Biochemist: One lysine on a target helix meets the antibody through a salt bridge, a backbone hydrogen bond and an aromatic ring. The target is a plasmid maintenance system killer protein from Bacilli, and the binder is an Fv.

Target: MKLIYTNKTVKKQCTELRQAKKDFSDKIAVKLHQLINFLEAANSLASVTAFPKYHFHQLKGKRQGQFALDIDGRKSSYRLIVGFRDEDLEKVFPSPVEIEILKIEEVSNHYE

Starting design: VH: QITLKESGPTLVKPTQTLTLTCTVSGFSLTLFPVHWIRQPPGKALEWLGVILFSEETDYNAAFMSRLTITKDNSKNQVVLTMNNMDPVDTATYYCARLNLLTNSFVYWGQGTLVTVSS VL: DIQMTQSPSSLSASVGDRVTITCKASQDNGQFVAWYQQKPGKAPKLLIYDDDKRQTGVPDRFSGSGYGTDFTFTISSLQPEDIATYFCQQKYGNGYTFGQGTKLEIK

The two are predicted to dock like this:
């Protein structure tokens, strides 16, 4: 998929391993970059939703309309917060094969 | 086509409450936040606040004590209420929405000038 | 709070001139900057987003750049229709801050 970063902080964390190791543990930094490599290689969101390791899901409450992927499994609190462009938002669940652009918004160490 | 339009009074007396309505078309208020932004004559834009699709709100700290934003999803309306108006609150008031690709304000209403004077 | 300090506050240039406007953020918050054009009596129009990306339909004479807290907006060859006020914008928390604007006039 084409990845679009919504701020400079998350862009550095996801594209520069040294920055990720500085901001997180070595383990989380490597797991984050493995996830980013997977997302870049995926043809569409359908490949992401079909791969249970990262547990793609919609967020609730204040984050309603945002989505998350697990960085280091369900027991870790680390999540990659993602979003979609205007025209793709309604397609996320009924037509994920049509979605080839993913917005990367935040690496979060908060509960889901 | 995405549109936003502000409506309400153009003249308000000091101490009165301002109520403005933003009517939206071409998108659902259940999916997109709507922002209120004002511009005093000849001055910088000031972000006032946002109502999220969840109906949660965030306000600029400078205005939060007298500012309320609400919405009615079925009427496609977002309502700004600002208490205790003062002549310094004279401004053009805009409702606006982000484009999610650019994460920037692409969609603006035409704006409404509100004058606060006795 | 983040302040966006814009320079100059006004400027006068001739058609064909290169025009440069700067914004300085009071601190580095890791956010991109957007640039807007506003003509009298009109809502702002987005020109540049993510520091250096042109919005759809914006001519290539408009460009932007940024590093750290310093952001630059450039018109490579000023045209008569470019008379407007230009301002920067940055996100902070769930809110936004705007530069005070630069009024651009043609000599």
């Amino acid at each position: 998929m084409k990845l679009i970063y919504t701020n400079k902080t998350v862009k550095k964390q996801c594209t520069e391993l040294r920055q990720a190791k500085k901001d997180f543990s070595d383990k989380i930094a490597v797991k984050l970059h493995q996830l980013i490599n997977f997302l870049e290689a995926a043809n569409s969101l359908a490949s992401v939703t079909a791969f249970p390791k990262y547990h793609f899901h919609q967020l609730k409450g204040k984050r309603q309309g945002q989505f998350a992927l697990d960085i280091d499994g369900r027991k870790s609190s680390y999540r990659l917060i993602v979003g979609f462009r205007d025209e793709d938002l309604e397609k996320v669940f009924p037509s994920p094969v049509e979605i080839e652009i993913l917005k990367i918004e935040e690496v979060s160490n908060h509960y889901e | 086509q995405i549109t936003l339009k502000e409506s309400g009074p153009t003249l308000v007396k000091p101490t009165q409450t301002l109520t403005l309505t933003c009517t939206v078309s071409g998108f659902s208020l259940t999916l997109f936040p709507v922002h209120w932004i004002r511009q005093p004559p000849g001055k910088a834009l000031e972000w006032l606040g946002v109502i999220l699709f969840s109906e949660e709100t965030d306000y600029n700290a400078a205005f939060m004590s007298r500012l309320t934003i609400t919405k009615d999803n079925s009427k496609n309306q977002v309502v700004l209420t600002m208490n205790n108006m003062d002549p310094v609150d004279t401004a053009t008031y805009y409702c606006a929405r982000l484009n999610l690709l650019t994460n920037s304000f692409v969609y603006w209403g035409q704006g409404t000038l509100v004058t606060v004077s006795s | 709070d983040i302040q966006m300090t814009q320079s100059p506050s006004s400027l006068s240039a001739s058609v064909g001139d290169r025009v440069t406007i700067t914004c300085k953020a009071s601190q580095d918050n890791g956010q991109f900057v957007a640039w807007y054009q506003q003509k009298p009596g009109k809502a702002p129009k987005l020109l540049i987003y993510d520091d250096d990306k042109r919005q759809t339909g914006v001519p290539d004479r408009f460009s932007g750049s940024g590093y750290g807290t310093d952001f630059t907006f450039t018109i490579s060859s000023l045209q008569p229709e470019d008379i407007a006020t230009y301002f920067c914008q940055q996100k902070y928390g769930n809110g936004y801050t705007f530069g005070q604007g630069t009024k651009l006039e043609i000599k």

Structural biologist: That is Lys8. The structures and outcomes here all come from computer prediction, not from an assay. Numbering is sequential along each chain; H: and L: mark the binder's heavy and light chains, and target residues have no prefix. Each mutant is made from, and compared with, the best design so far, the incumbent.

Biochemist: H:Phe32, in CDR-H1, rests against Asp86 and Leu89. Does H:Phe32→Tyr favour predicted binding or disfavour it?

Structural biologist: It strongly disfavours it. The mutant has no reliable pose, so I can only suggest that the added hydroxyl lacks room or a suitable partner.

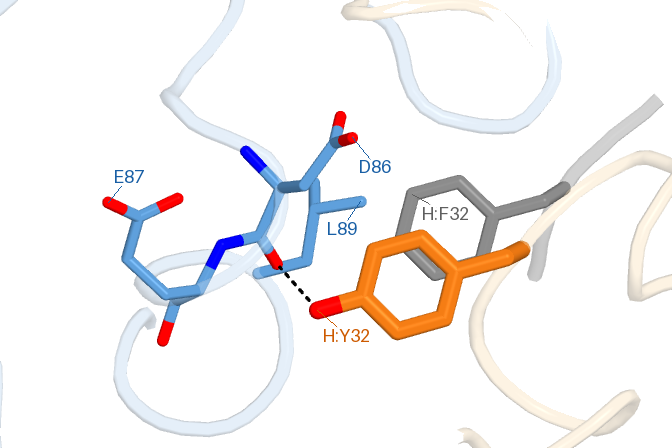
H:Phe32→Tyr, with the old side chain gray, the new one orange, and target residues Asp86, Glu87 and Leu89 blue. Here and below, any dashes link polar atoms that lie close in one sampled model; the discussion ignores those that don't recur across predictions.

Biochemist: L:Phe32, in CDR-L1, lies against Thr6, Asn7 and Lys8. Characterise the outcome of L:Phe32→Tyr.

Structural biologist: Improved predicted binding, making this the incumbent. Tyrosine touches the same residues, so the contacts do not explain the gain. Perhaps a ring with a polar tip suits this polar patch.

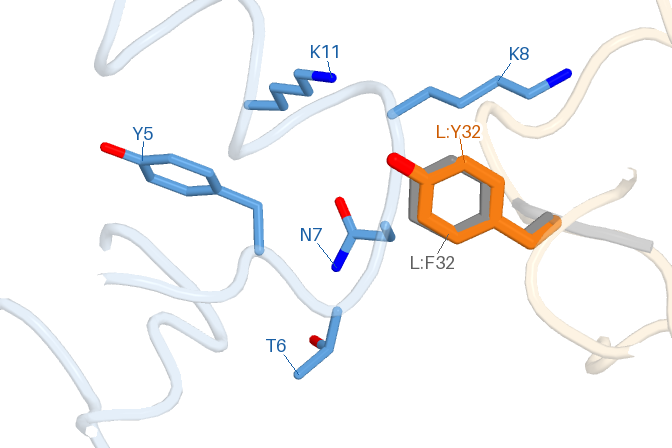
L:Phe32→Tyr beside target Thr6, Asn7 and Lys8.

Biochemist: H:Glu56, in CDR-H2, touches Lys62 and hydrogen-bonds to its backbone. How does H:Glu56→Gln change modelled affinity?

Structural biologist: It is predicted to lower it sharply, and no dependable complex emerges. Glutamine is similar in size but neutral, suggesting that negative charge matters near this lysine.

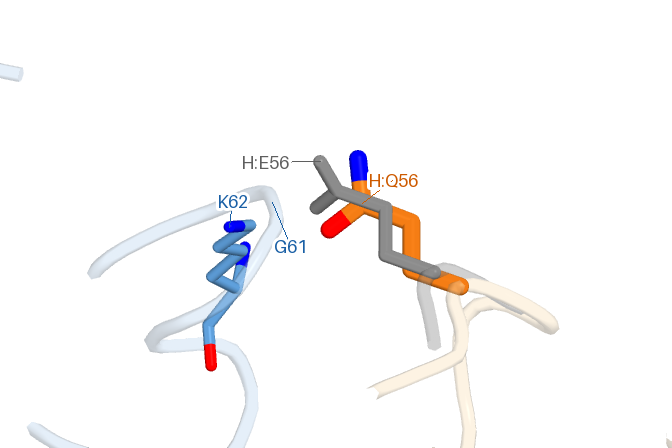
H:Glu56→Gln beside target Gly61 and Lys62.

Biochemist: H:Arg97, in CDR-H3, forms a salt bridge with Asp86. Is H:Arg97→Lys expected to bind more tightly or more loosely?

Structural biologist: Neither; it is predicted to bind about as well, and arginine stays. Lysine preserves the bridge, so either positive group apparently serves.

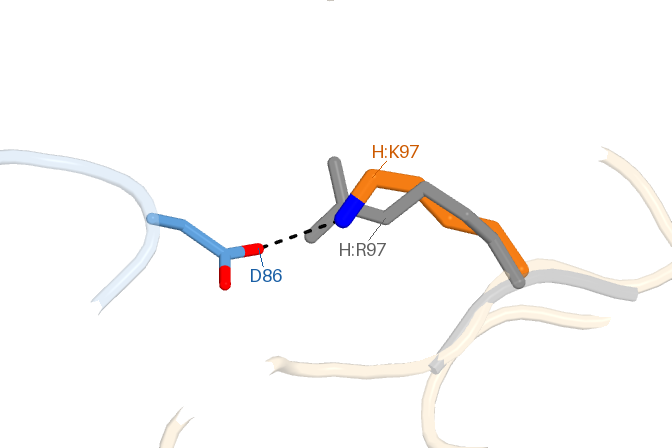
H:Arg97→Lys beside target Asp86.

Biochemist: H:Ser54, in CDR-H2, sits against Gln64. Which is predicted to bind more tightly, H:Ser54→Gly or the incumbent?

Structural biologist: The incumbent. Glycine only grazes Gln64. Removing the side chain probably costs packing and may make the loop more flexible.

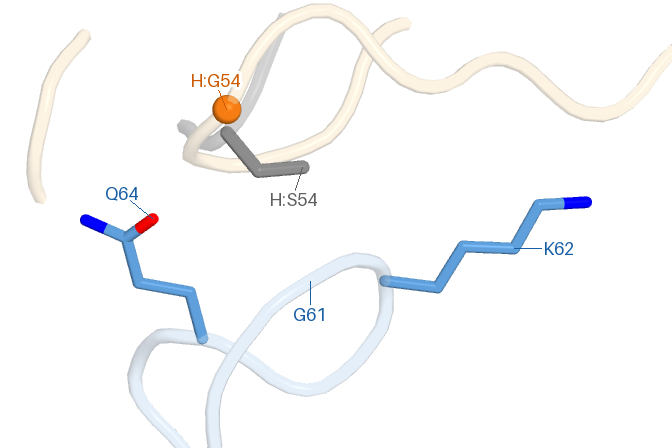
H:Ser54→Gly beside target Gly61, Lys62 and Gln64.

Biochemist: L:Asp51, in CDR-L2, makes the salt bridge to Lys8. Sort L:Asp51→Thr by prediction: stronger binder, weaker binder or no change.

Structural biologist: A much weaker predicted binder. Threonine makes no lasting target contact. Lys8 instead gains a salt bridge with L:Asp28 and a hydrogen bond with the backbone of L:Gly68, but these seem poor substitutes for the original pairing.

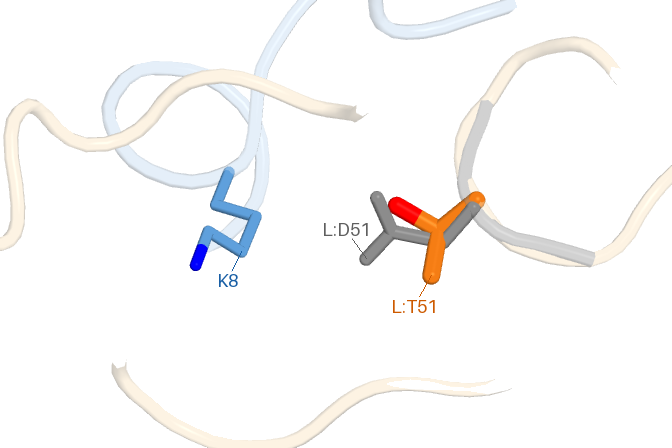
L:Asp51→Thr beside target Lys8.

Biochemist: H:Leu52, in CDR-H2, leans on Lys62. Does the prediction favour or disfavour H:Leu52→Tyr?

Structural biologist: It favours it, and the mutation joins L:Tyr32 in the incumbent. Tyrosine still meets Lys62, while H:Ser54 gains contact with Gly61 and H:Asp58 with Lys62. The broad ring may support the lysine's long side chain and help the neighbouring residues settle.

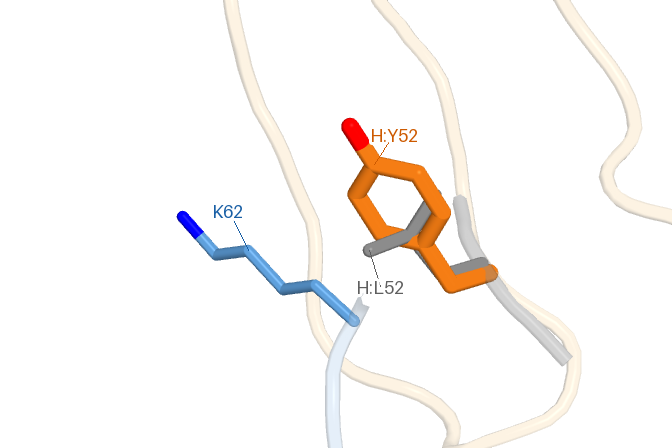
H:Leu52→Tyr beside target Lys62.

Biochemist: L:Tyr32 covers Thr6, Asn7 and Lys8. How would you characterise L:Tyr32→Val?

Structural biologist: Severely impaired predicted binding, with no trustworthy placement on the target. A short, branched side chain probably cannot span the surface that the ring covers.

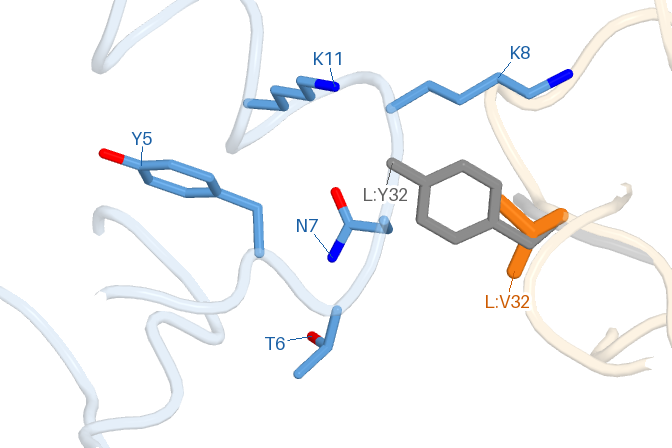
L:Tyr32→Val, laid onto the earlier design's pose, beside target Thr6, Asn7 and Lys8.

Biochemist: At that same patch, what does L:Tyr32→Asp do to predicted affinity?

Structural biologist: It lowers it greatly in the model, again leaving the pose uncertain. An acid might seem suited to nearby Lys8, but charge apparently cannot replace the ring's packing.

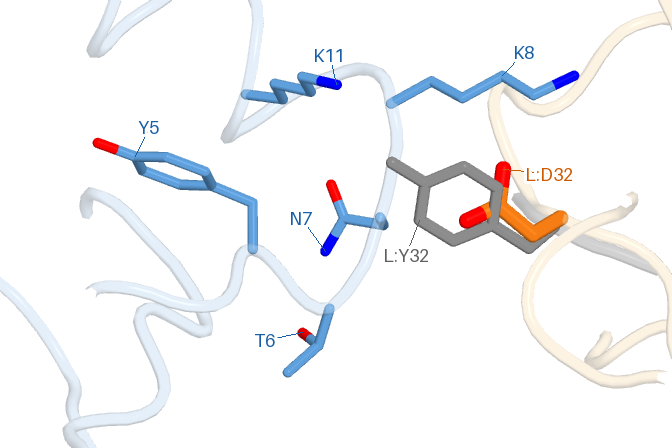
L:Tyr32→Asp, laid onto the earlier design's pose, beside target Thr6, Asn7 and Lys8.

Biochemist: H:Glu56 now touches Gly61 and Lys62, keeping its hydrogen bond to the lysine's backbone. Is modelled binding tighter or looser with H:Glu56→Trp?

Structural biologist: Looser, the prediction says. Tryptophan touches both residues, but the hydrogen bond disappears, as does the contact between H:Asp58 and Lys62. H:Ser54 regains Gln64. The ring's packing may partly offset the missing charge, which would explain a smaller setback than with glutamine.

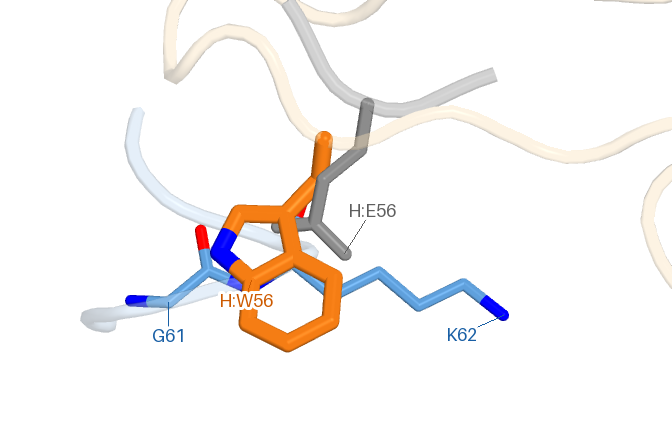
H:Glu56→Trp beside target Gly61 and Lys62.

Biochemist: H:Arg97 still pairs with Asp86. Between H:Arg97→Gly and the incumbent, which has the tighter computed binding?

Structural biologist: The incumbent, by a wide margin. The mutant cannot be placed with confidence. Since lysine is tolerated, losing the salt bridge is the likely cause, though glycine could also loosen CDR-H3.

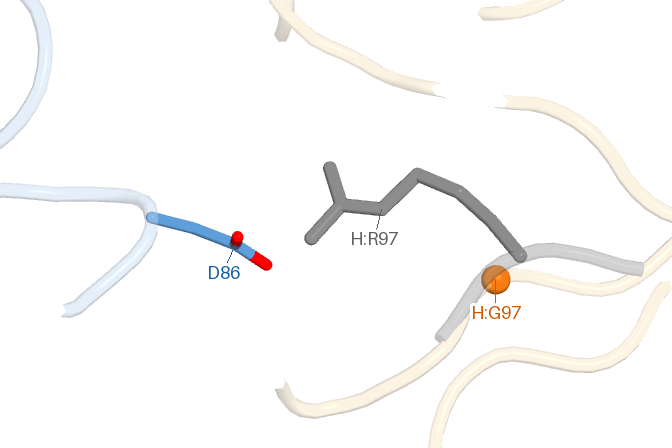
H:Arg97→Gly beside target Asp86.

Biochemist: L:Gly30, in CDR-L1, hydrogen-bonds to Lys8, backbone to backbone. Is L:Gly30→Asn predicted to be stronger, weaker or unchanged?

Structural biologist: A weaker binder in the model. The backbone bond survives and asparagine adds a hydrogen bond to Thr9, while H:Asp58 loses contact with Lys62. The local contacts do not explain the decline; the loop may prefer a shape that glycine adopts more easily.

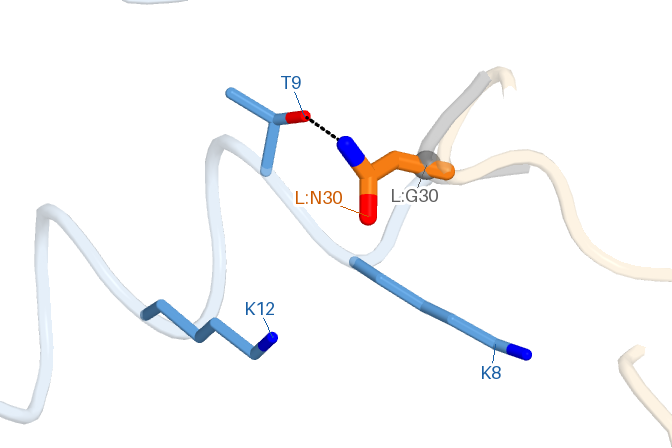
L:Gly30→Asn beside target Lys8, Thr9 and Lys12.

Biochemist: Does L:Asp51→Tyr, replacing the salt-bridge partner of Lys8, favour or disfavour computed binding?

Structural biologist: It heavily disfavours it, and no convincing pose results. With both small threonine and large tyrosine faring badly, the missing negative charge is the simplest explanation.

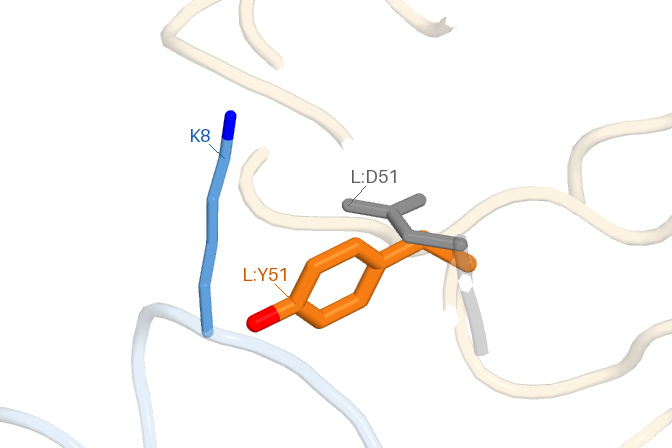
L:Asp51→Tyr beside target Lys8.

Biochemist: H:Phe53, in CDR-H2, lies over Gln64 and Gly65. Characterise the effect of H:Phe53→Pro.

Structural biologist: Improved predicted binding, so proline is carried forward with both tyrosines. It keeps contact with Gln64 but gives up Gly65, so added contact is not the explanation. Proline restricts the backbone and may hold the loop in a suitable shape.

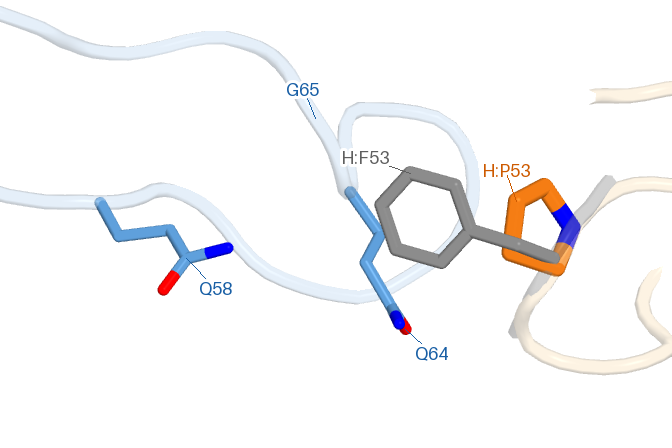
H:Phe53→Pro beside target Gln58, Gln64 and Gly65.

Biochemist: In this incumbent, H:Glu56 rests against Gly61 and Lys62. How does expected affinity change with H:Glu56→Arg?

Structural biologist: It is predicted to fall steeply. Arginine touches only Lys62, and H:Asp58 loses its contact with that lysine. Repulsion between positive charges is plausible, and every replacement tried here fits a preference for the acid.

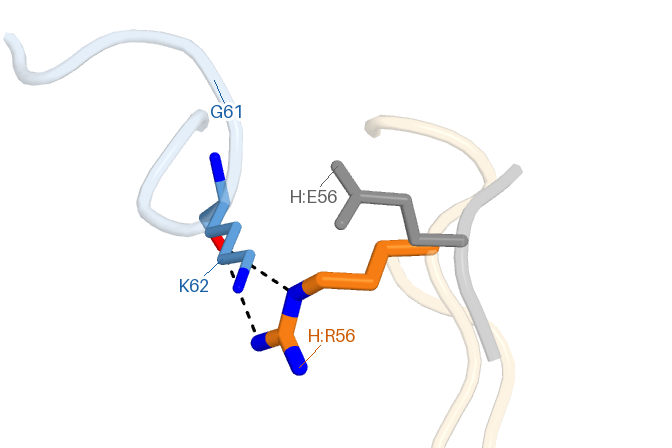
H:Glu56→Arg beside target Gly61 and Lys62.

Biochemist: L:Gly30 now hydrogen-bonds to the backbones of Lys8 and Thr9. Is L:Gly30→Val predicted to hold the target more tightly or more loosely?

Structural biologist: More loosely, as modelled. The bond to Lys8 remains, but that to Thr9 is lost. As with asparagine, adding a side chain may disturb a close approach or a backbone shape that glycine allows.

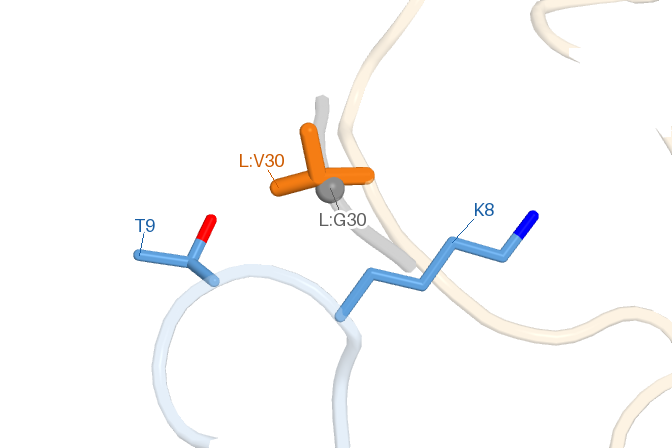
L:Gly30→Val beside target Lys8 and Thr9.

Biochemist: L:Tyr32 still spans Thr6, Asn7 and Lys8. Compare L:Tyr32→His with the incumbent: which is expected to bind more tightly?

Structural biologist: The incumbent. Histidine retains Asn7 and Lys8 but loses Thr6. Its smaller ring seems to do part of the job, since it costs less than valine or aspartate.

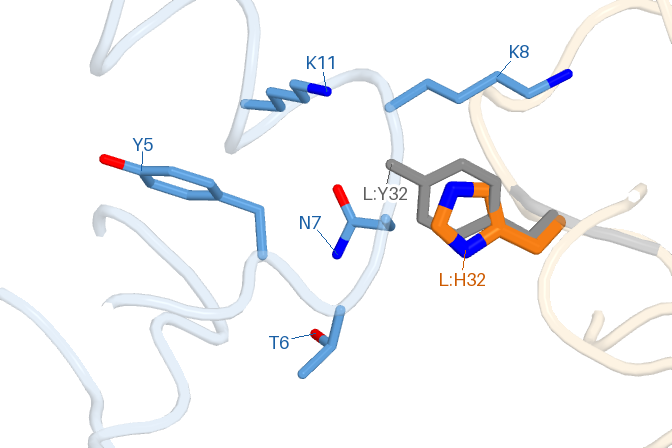
L:Tyr32→His beside target Thr6, Asn7 and Lys8.

Biochemist: Which design ranks best overall?

Structural biologist: The one with L:Phe32→Tyr + H:Leu52→Tyr + H:Phe53→Pro. It is predicted to bind far better than the start, and its interface is modelled with confidence.

Its sequence: VH: QITLKESGPTLVKPTQTLTLTCTVSGFSLTLFPVHWIRQPPGKALEWLGVIYPSEETDYNAAFMSRLTITKDNSKNQVVLTMNNMDPVDTATYYCARLNLLTNSFVYWGQGTLVTVSS VL: DIQMTQSPSSLSASVGDRVTITCKASQDNGQYVAWYQQKPGKAPKLLIYDDDKRQTGVPDRFSGSGYGTDFTFTISSLQPEDIATYFCQQKYGNGYTFGQGTKLEIK

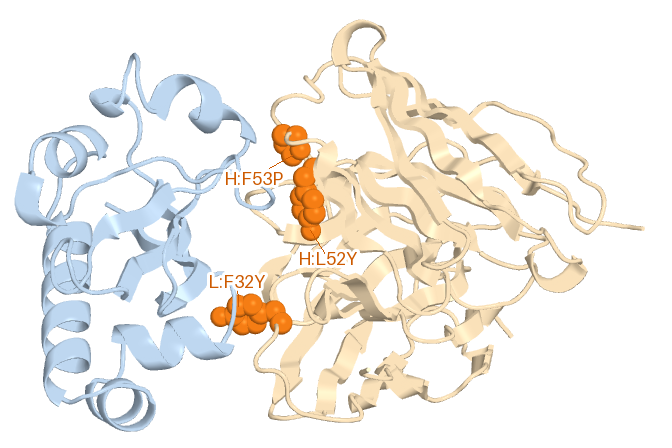
The whole final complex, with the target pale blue, the binder pale orange, and the side chains that differ from the start as orange spheres.

Biochemist: What does this target want from a binder?

Structural biologist: The predictions favour matched charges and well-fitted rings in three regions. Around Lys8, they favour an acid at L:Asp51, a glycine at L:Gly30 for backbone pairing, and a six-membered ring at L:Tyr32, where tyrosine beats phenylalanine.

Around Asp86, they favour a positive side chain at H:Arg97, with lysine about equivalent, and a ring without a hydroxyl at H:Phe32. H:Leu100 also lies against Arg85 and Asp86 and makes backbone hydrogen bonds to Asp86 and Lys103, while H:Asn103 bonds to Lys103 and H:Leu31 touches Glu90, although no mutant tests these positions.

Along the loop from Gly61 to Gln64, they favour aromatic H:Tyr52, rigid H:Pro53, small polar H:Ser54 and acidic H:Glu56. In the best design, that serine hydrogen-bonds to the Gly61 backbone, and H:Asp58 forms a salt bridge with Lys62.

They disfavour removing or reversing the matched charges, shrinking the light-chain ring, and replacing L:Gly30. Extra contact alone is a poor guide: asparagine at that glycine adds a hydrogen bond yet ranks lower, whereas H:Pro53 touches less of the target and ranks higher.